This site posed a mixed chemical problem: a binder had to cover aromatic and aliphatic side chains while also satisfying the carboxylates and backbone groups among them. The target was Immunity protein 22 from the Terrabacteria group, possibly a single domain of it, and the binder was a nanobody. All structures and binding effects here were computed, and none was measured.

Target: MSGTEHLQKHQIHVWVGTYTGDDDTWSHYFDQDEYGADCGFCTDTGMEWFDYDFFAEYNAGEVLKVEDVLLEVPFSEQFEDELFAACLQYGVKRATHCVSLMDFDGSAKPGQAYNQLVYVGAFKAMA

Starting nanobody: EVQLVESGGGLVQAGDSLRLSCTASGRTSSSYITAWFRQAPGKEREFVSVIDRNRGKTDYADSVRGRFSISADSAKNTVYLQMNSLKPEDTAVYYCAVTQFSFFFFRDQPGVYKHWGQGTQVTVSS

The two are predicted to dock like this:
């Protein structure tokens, strides 16, 4: 693709929270190469497969105010206020980690924790 | 927080080569995807090249493919852009940008990258 193409509508799904495990346990939860559909994320959300090219993760390396973690969500400049409001609605004020998946076709309940991260919803972005 | 410093820009003649460097400091161990963008006066920022060190992937804009090469030296926290066969249309400010694991499908869009350098000027005269 040579440069920017015509932008399209997408939904970016966000999980955010304070993760207390180590890096190996974190990686294990998302590892489709070894576990396929039996990886933790797939099991918990009902995904048979998700494309890592549409998956993003951020580890702050320390506990930060949630708004500082949310800045790292791809395309977040398009939905900052909505994302922050959702975090407050579900009681997430501080975090260490966030995960995003574009156009997620699985099942997740807003406010519920997955791998210690709270699913806070889907947010429209043009990409 | 990560900080990025670009270097290696300058004034050269068409056909010359330059090598740009992007050196990271701060929380560099969490920066896995590094891209180069460029911006000519009055134009939008344009994707040039990307390297994903964790997944072993690289990509290039069509306008530079075959002429530019991206590489990394993890020991120095530095990503290089080797620019060969430079043309006047390559004239721009070149920026490096980094992110952790992100939407690689959208690697050519600035919104994927959350940390940016200050830029280095490349001017190619005919």

Numbering runs sequentially along each chain, with no antibody scheme. Substituted residues are always the binder's, and the residues they touch are the target's. Each step was compared with the working design, the best one so far.

## Step 1: positions 55, 102, 114

Arginine 55 went to glycine, serine 102 to tyrosine and lysine 114 to isoleucine. Arg55 and Ser102 had only grazed the target, whereas Lys114 had a salt bridge to Glu77 and hydrogen bonds to Ser76 and the Val73 backbone.

The set was likely a major setback and was dropped. No reliable pose emerged, so blaming the lost amine is only an inference.

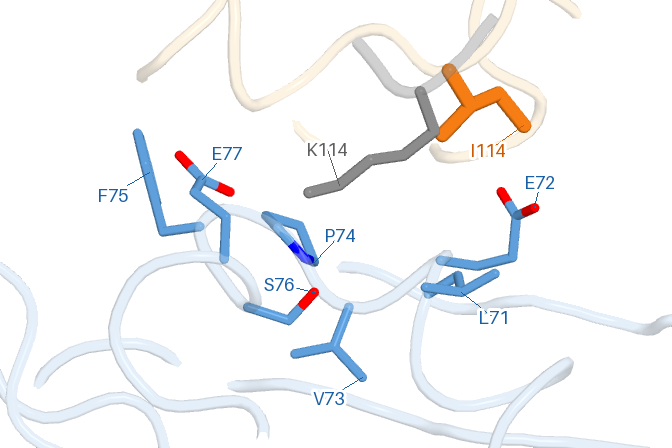
Lysine 114 to isoleucine near target Ser76 and Glu77, with the old side chain gray, the new orange and the target blue. Dashes in these pictures mark polar contacts in a single prediction; the text goes by what most predictions agree on, which may be fewer bonds.

## Step 2: positions 105, 109, 114

Phenylalanine 105 became glycine, glutamine 109 tryptophan and lysine 114 asparagine. Phe105 had lain against Asp53 and Phe54, Gln109 against Phe75 and Ala127, and Lys114 beside Glu77.

With these substitutions, predicted affinity fell. The pose shifted, and Asn114 made only a hydrogen bond to Glu72. A short, neutral amide probably could not replace the lysine's reach and charge.

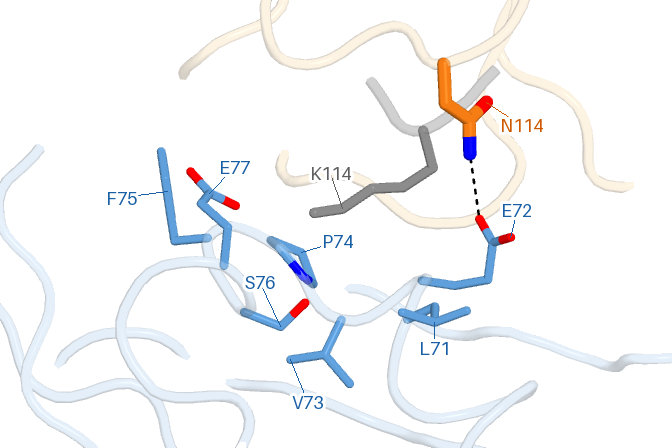
Lysine 114 to asparagine, with target Glu72 and Glu77.

## Step 3: positions 103, 104, 108

This step took phenylalanine 103 to leucine, phenylalanine 104 to tyrosine and aspartate 108 to asparagine. Phe103 had occupied a hydrophobic pocket including Ile12, Phe54, Pro74, Phe75 and Met102. Phe104 had touched Asp53, and Asp108 had no stable partner.

The change decreased modelled affinity. Tyr104 kept its predecessor's contacts, but Leu103 missed Ile12 and Ser100, suggesting an underfilled pocket.

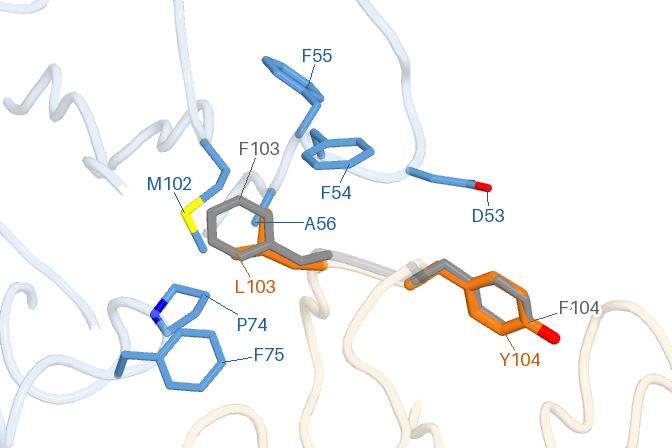
Phenylalanine 103 to leucine and phenylalanine 104 to tyrosine, with target Asp53, Phe54 and Phe75.

## Step 4: positions 101, 114, 115

Phenylalanine 101 became tyrosine, lysine 114 leucine and histidine 115 lysine. Phe101 had a backbone hydrogen bond with Glu57, Lys114 its polar network, and His115 a hydrogen bond to Glu72.

When these went in, computed affinity fell sharply. All those polar contacts vanished. Lys115 found no steady partner, so moving the charge along by one residue apparently could not compensate.

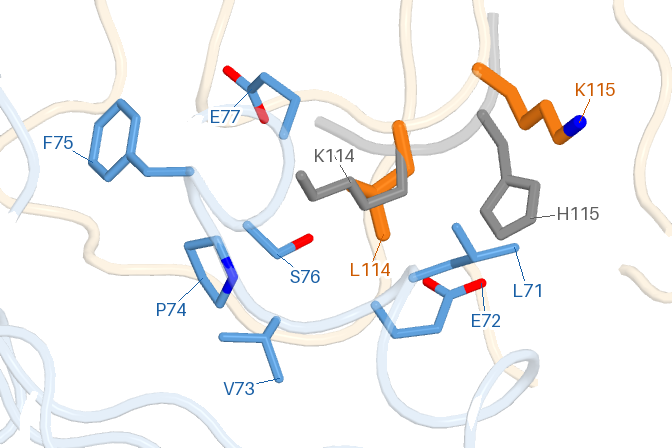
Lysine 114 to leucine and histidine 115 to lysine, with target Glu72 and Glu77.

## Step 5: positions 104, 105, 112

The substitutions were phenylalanine 104 to tryptophan, phenylalanine 105 to alanine and valine 112 to leucine. Both phenylalanines had made backbone hydrogen bonds with Asp53, and Val112 had rested on Phe75.

This set improved predicted binding and became the working design. All three positions kept their partners, so the ring at 105 seemed dispensable. The binder's Phe101 traded its Glu57 hydrogen bond for packing on Ala56, Tyr58 and Glu72, but no single cause was isolated.

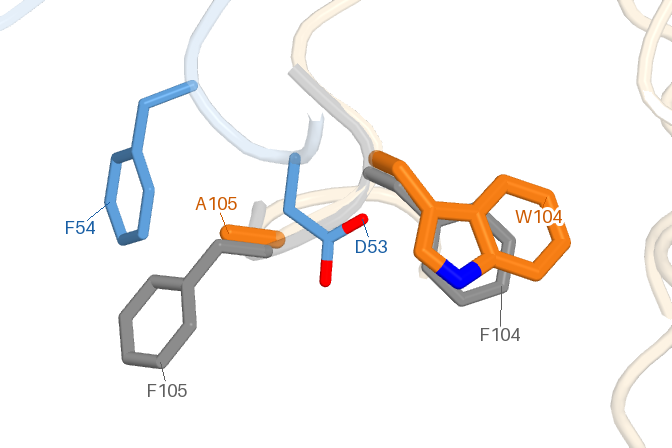
Phenylalanine 104 to tryptophan and phenylalanine 105 to alanine, with target Asp53 and Phe54.

## Step 6: positions 103, 110, 112

Phenylalanine 103, in the pocket, became serine. Proline 110, without steady contacts, became glutamine, and leucine 112, on Phe75, became isoleucine.

For this variant, binding probably deteriorated greatly. Ile112 still met Phe75, but Ser103 hardly reached the target, and the binder's Trp104 lost its Asp53 hydrogen bond. Emptying the pocket may have loosened the adjoining loop.

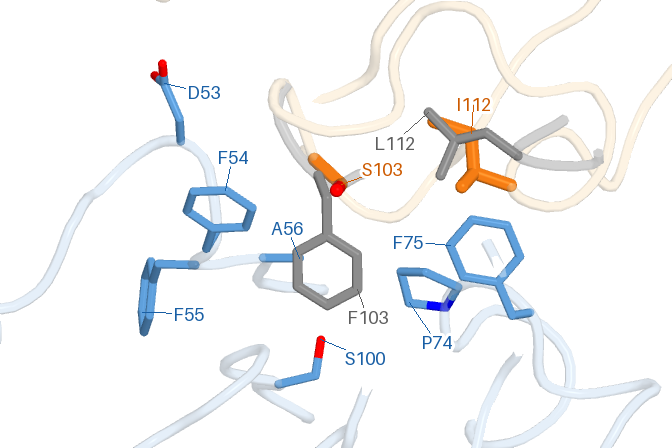
Phenylalanine 103 to serine and leucine 112 to isoleucine, with target Phe54, Pro74 and Phe75.

## Step 7: positions 29, 101, 105

Serine 29 went to threonine, phenylalanine 101 to asparagine and alanine 105 to leucine. Ser29 had touched Tyr58, Phe101 a broad patch including Tyr58 and Pro74, and Ala105 both Asp53 and Phe54.

The combination was likely a setback. Thr29 and Asn101 largely disengaged, and Leu105 lost the backbone bond to Asp53. Any of these losses could have contributed.

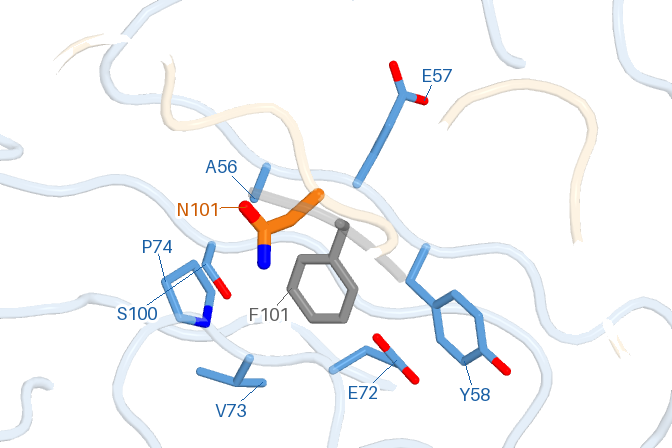
Phenylalanine 101 to asparagine, with target Ala56, Glu57 and Tyr58.

## Step 8: positions 101, 103, 104

Phenylalanine 101, on its broad patch, became isoleucine. Phenylalanine 103, in the pocket, became alanine, and tryptophan 104, on Asp53, became tyrosine.

Modified this way, the binder lost much predicted affinity. Ile101 and Tyr104 preserved most contacts, while Ala103 only skimmed the pocket, making it the likeliest cause.

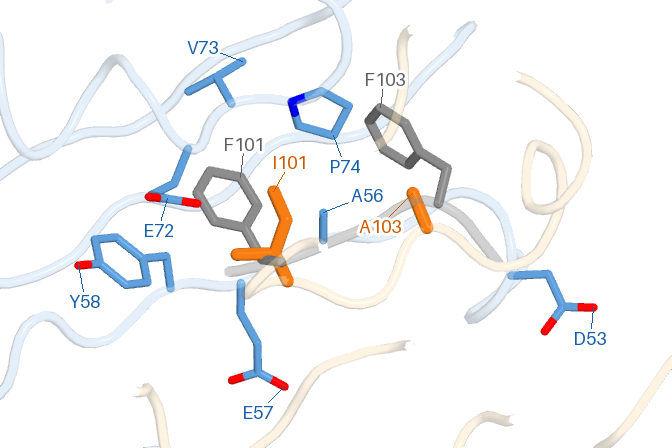
Phenylalanine 101 to isoleucine and phenylalanine 103 to alanine, with target Ala56, Tyr58 and Pro74.

## Step 9: positions 28, 53, 102

Threonine 28 became isoleucine, arginine 53 glutamate and serine 102 glycine. Only Ser102 had touched the target, brushing Phe55, Ala56 and Pro74.

These changes increased modelled affinity and were carried forward. Gly102 still brushed Phe55 and Ala56, and the other two stayed out of contact, so the contacts did not explain the gain.

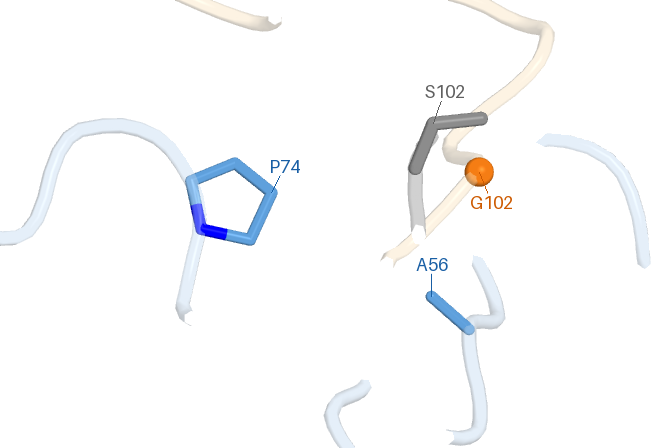
Serine 102 to glycine, with target Ala56 and Pro74.

## Step 10: positions 101, 111, 114

Phenylalanine 101 went to tyrosine, glycine 111 to valine and lysine 114 to phenylalanine. Phe101 had covered its patch, Gly111 had grazed Phe75, and Lys114 had paired with Glu77.

Once they were introduced, computed affinity dropped steeply. Val111 packed on Phe75, but Tyr101 touched only Glu57 and Tyr58, and Phe114 made no polar bonds. Added hydrophobic surface seemed a poor exchange for the amine.

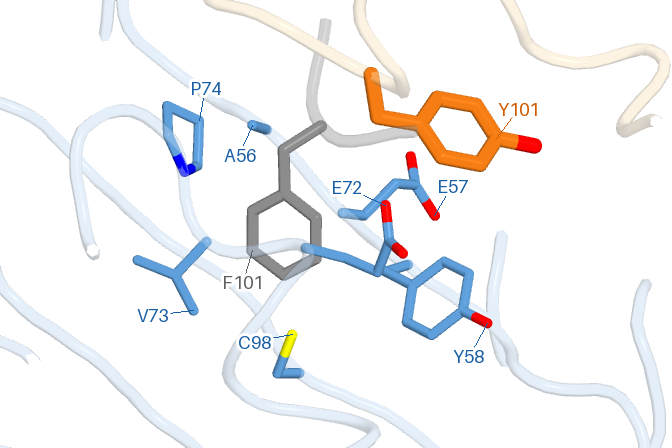
Phenylalanine 101 to tyrosine, with target Glu57, Tyr58 and Pro74.

## Step 11: positions 101, 109, 111

Phenylalanine 101 became alanine, glutamine 109 tyrosine and glycine 111 glutamate. Phe101 had packed widely, while Gln109 and Gly111 had lightly touched Ala127 and Phe75, respectively.

The set improved predicted binding and entered the working design. Ala101 retained only Tyr58, Tyr109 remained marginal, and Glu111 packed on Phe75. Extensive packing at 101 was apparently unnecessary, though the credit could not be divided.

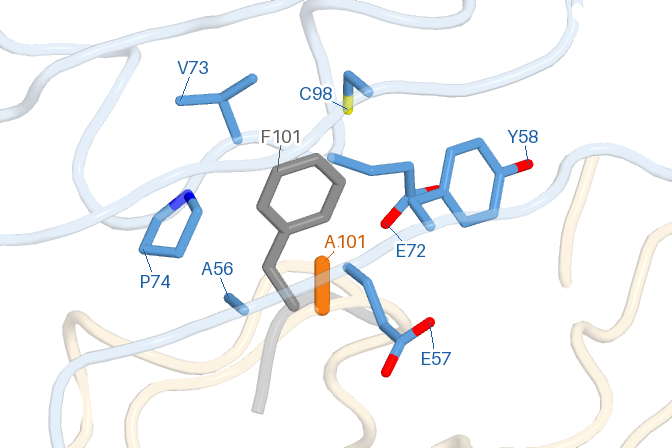
Phenylalanine 101 to alanine, with target Tyr58, Glu72 and Pro74.

## Step 12: positions 27, 106, 109

Arginine 27 went to histidine, phenylalanine 106 to threonine and tyrosine 109 to histidine. Arg27 had a salt bridge to Glu62, Phe106 had covered Phe54, Phe75, Met102 and Ala127, and Tyr109 had grazed Ala127.

Binding probably became much weaker, and the pose moved. His27 bonded to the Asn59 backbone and His109 gained packing, but Thr106 lost contact. Giving up both a salt bridge and a hydrophobic anchor plausibly outweighed those gains.

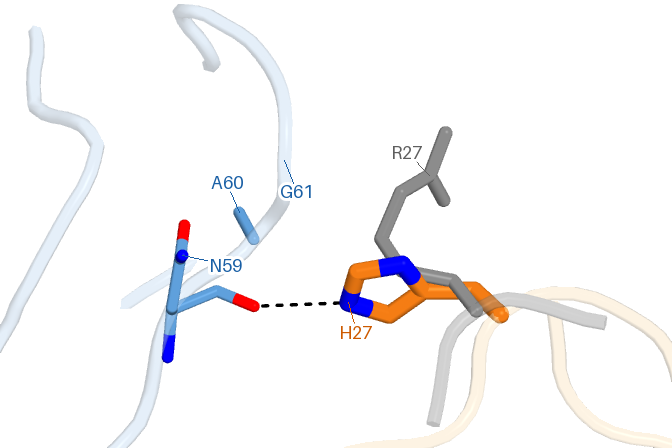
Arginine 27 to histidine near target Asn59 and Ala60, with the old binder laid onto the new pose.

## Step 13: positions 101, 111, 112

Alanine 101, on Tyr58, became leucine. Glutamate 111 and leucine 112, both on Phe75, became lysine and isoleucine.

This was likely a setback. Leu101 regained the broad patch and Ile112 added Pro74, but Lys111 disengaged and the binder's Phe103 lost Ile12. Bulk at 101 may have disturbed the seating of that ring.

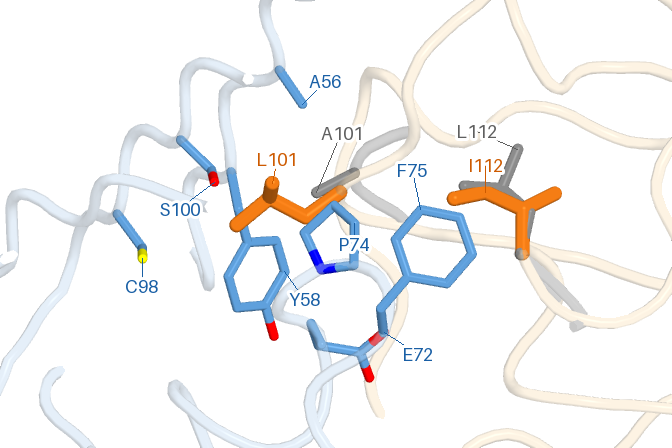
Alanine 101 to leucine and leucine 112 to isoleucine, with target Tyr58, Pro74 and Phe75.

## Step 14: positions 29, 101, 106

Serine 29 became tyrosine, alanine 101 asparagine and phenylalanine 106 tryptophan. The first two had touched Tyr58, and Phe106 its hydrophobic patch.

Through these substitutions, predicted affinity fell heavily. Asn101 gained hydrogen bonds to the Glu57 and Glu72 backbones, but Tyr29 made only glancing contact and Trp106 swapped Phe54 for His10. The larger rings may have fitted poorly.

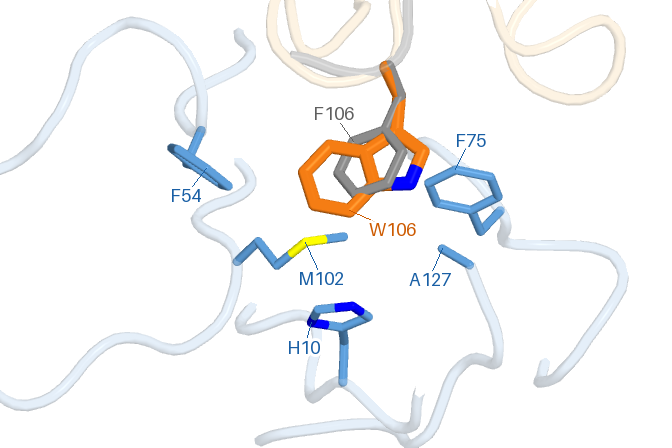
Phenylalanine 106 to tryptophan, with target His10, Phe54 and Phe75.

## Step 15: positions 31, 103, 105

Serine 31 went to threonine, phenylalanine 103 to isoleucine and alanine 105 to proline. Ser31 had brushed Glu57, Phe103 had filled the pocket, and Ala105 had hydrogen-bonded to Asp53.

The change decreased modelled affinity. Thr31 bonded to the Glu57 backbone, but Ile103 reached only Phe54, Pro74 and Met102. Pro105 lost the Asp53 bond, probably because proline has no amide hydrogen.

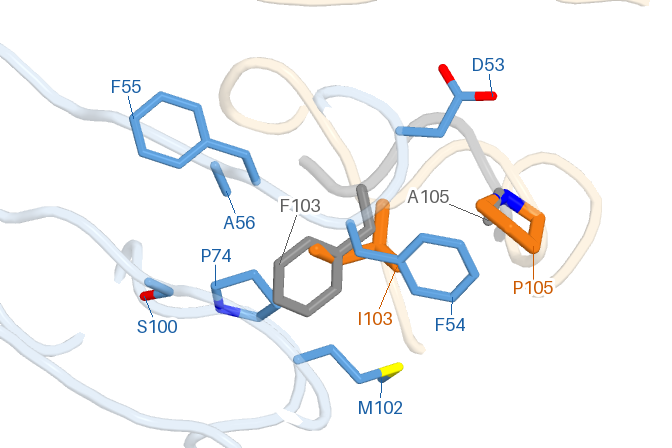
Phenylalanine 103 to isoleucine and alanine 105 to proline, with target Asp53, Phe54 and Met102.

## Step 16: positions 34, 105, 111

Threonine 34, without steady contacts, became methionine. Alanine 105, on Asp53 and Phe54, and glutamate 111, on Phe75, both became glycine.

With these in place, computed affinity held about level, and the working design stayed. Both glycines shed packing, but Gly105 kept the Asp53 bond, suggesting that the backbone mattered most there.

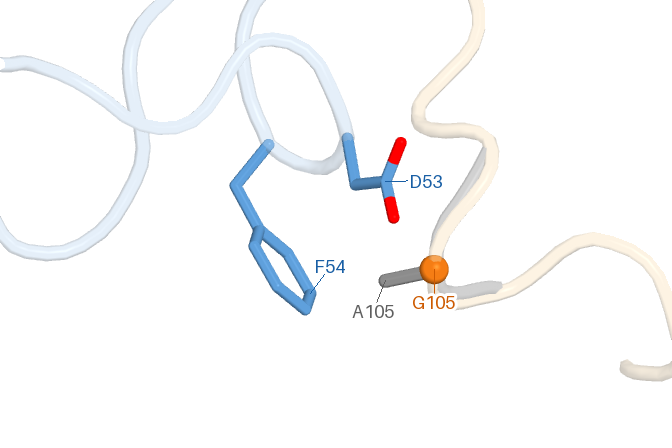
Alanine 105 to glycine, with target Asp53 and Phe54.

## What the predictions favored

The best design combined steps 5, 9 and 11. It had a confidently modelled interface and was predicted to bind far better than the start.

Final nanobody: EVQLVESGGGLVQAGDSLRLSCTASGRISSSYITAWFRQAPGKEREFVSVIDENRGKTDYADSVRGRFSISADSAKNTVYLQMNSLKPEDTAVYYCAVTQAGFWAFRDYPELYKHWGQGTQVTVSS

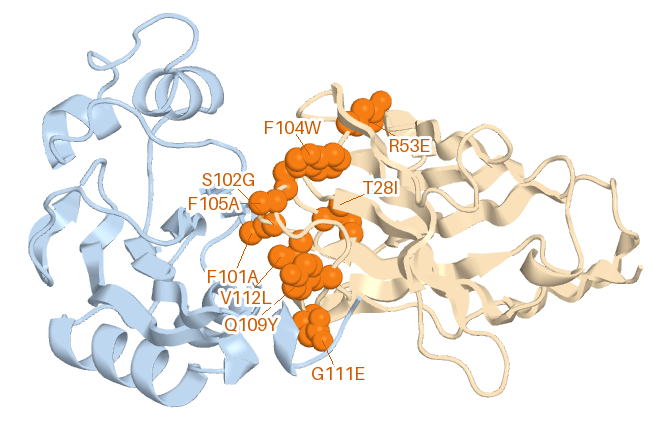
The final complex, with the target pale blue, the binder pale orange and side chains differing from the start as orange spheres.

Substitutions always came in groups, so these preferences are inferences. The predictions favored a CDR3 with phenylalanine at 103 to fill the pocket, phenylalanine at 106 over target Phe54 and Phe75, and lysine at 114 to engage target Ser76 and Glu77. Binder positions 104 and 105 supplied backbone hydrogen bonds to target Asp53, with tryptophan and alanine in the best design. Small residues suited 101 and 102, while binder Arg27 and Lys57 paired with target Glu62 and Asp53.

The predictions argued against smaller side chains at 103, threonine or tryptophan at 106, uncharged residues at 114, and leucine or proline at 105.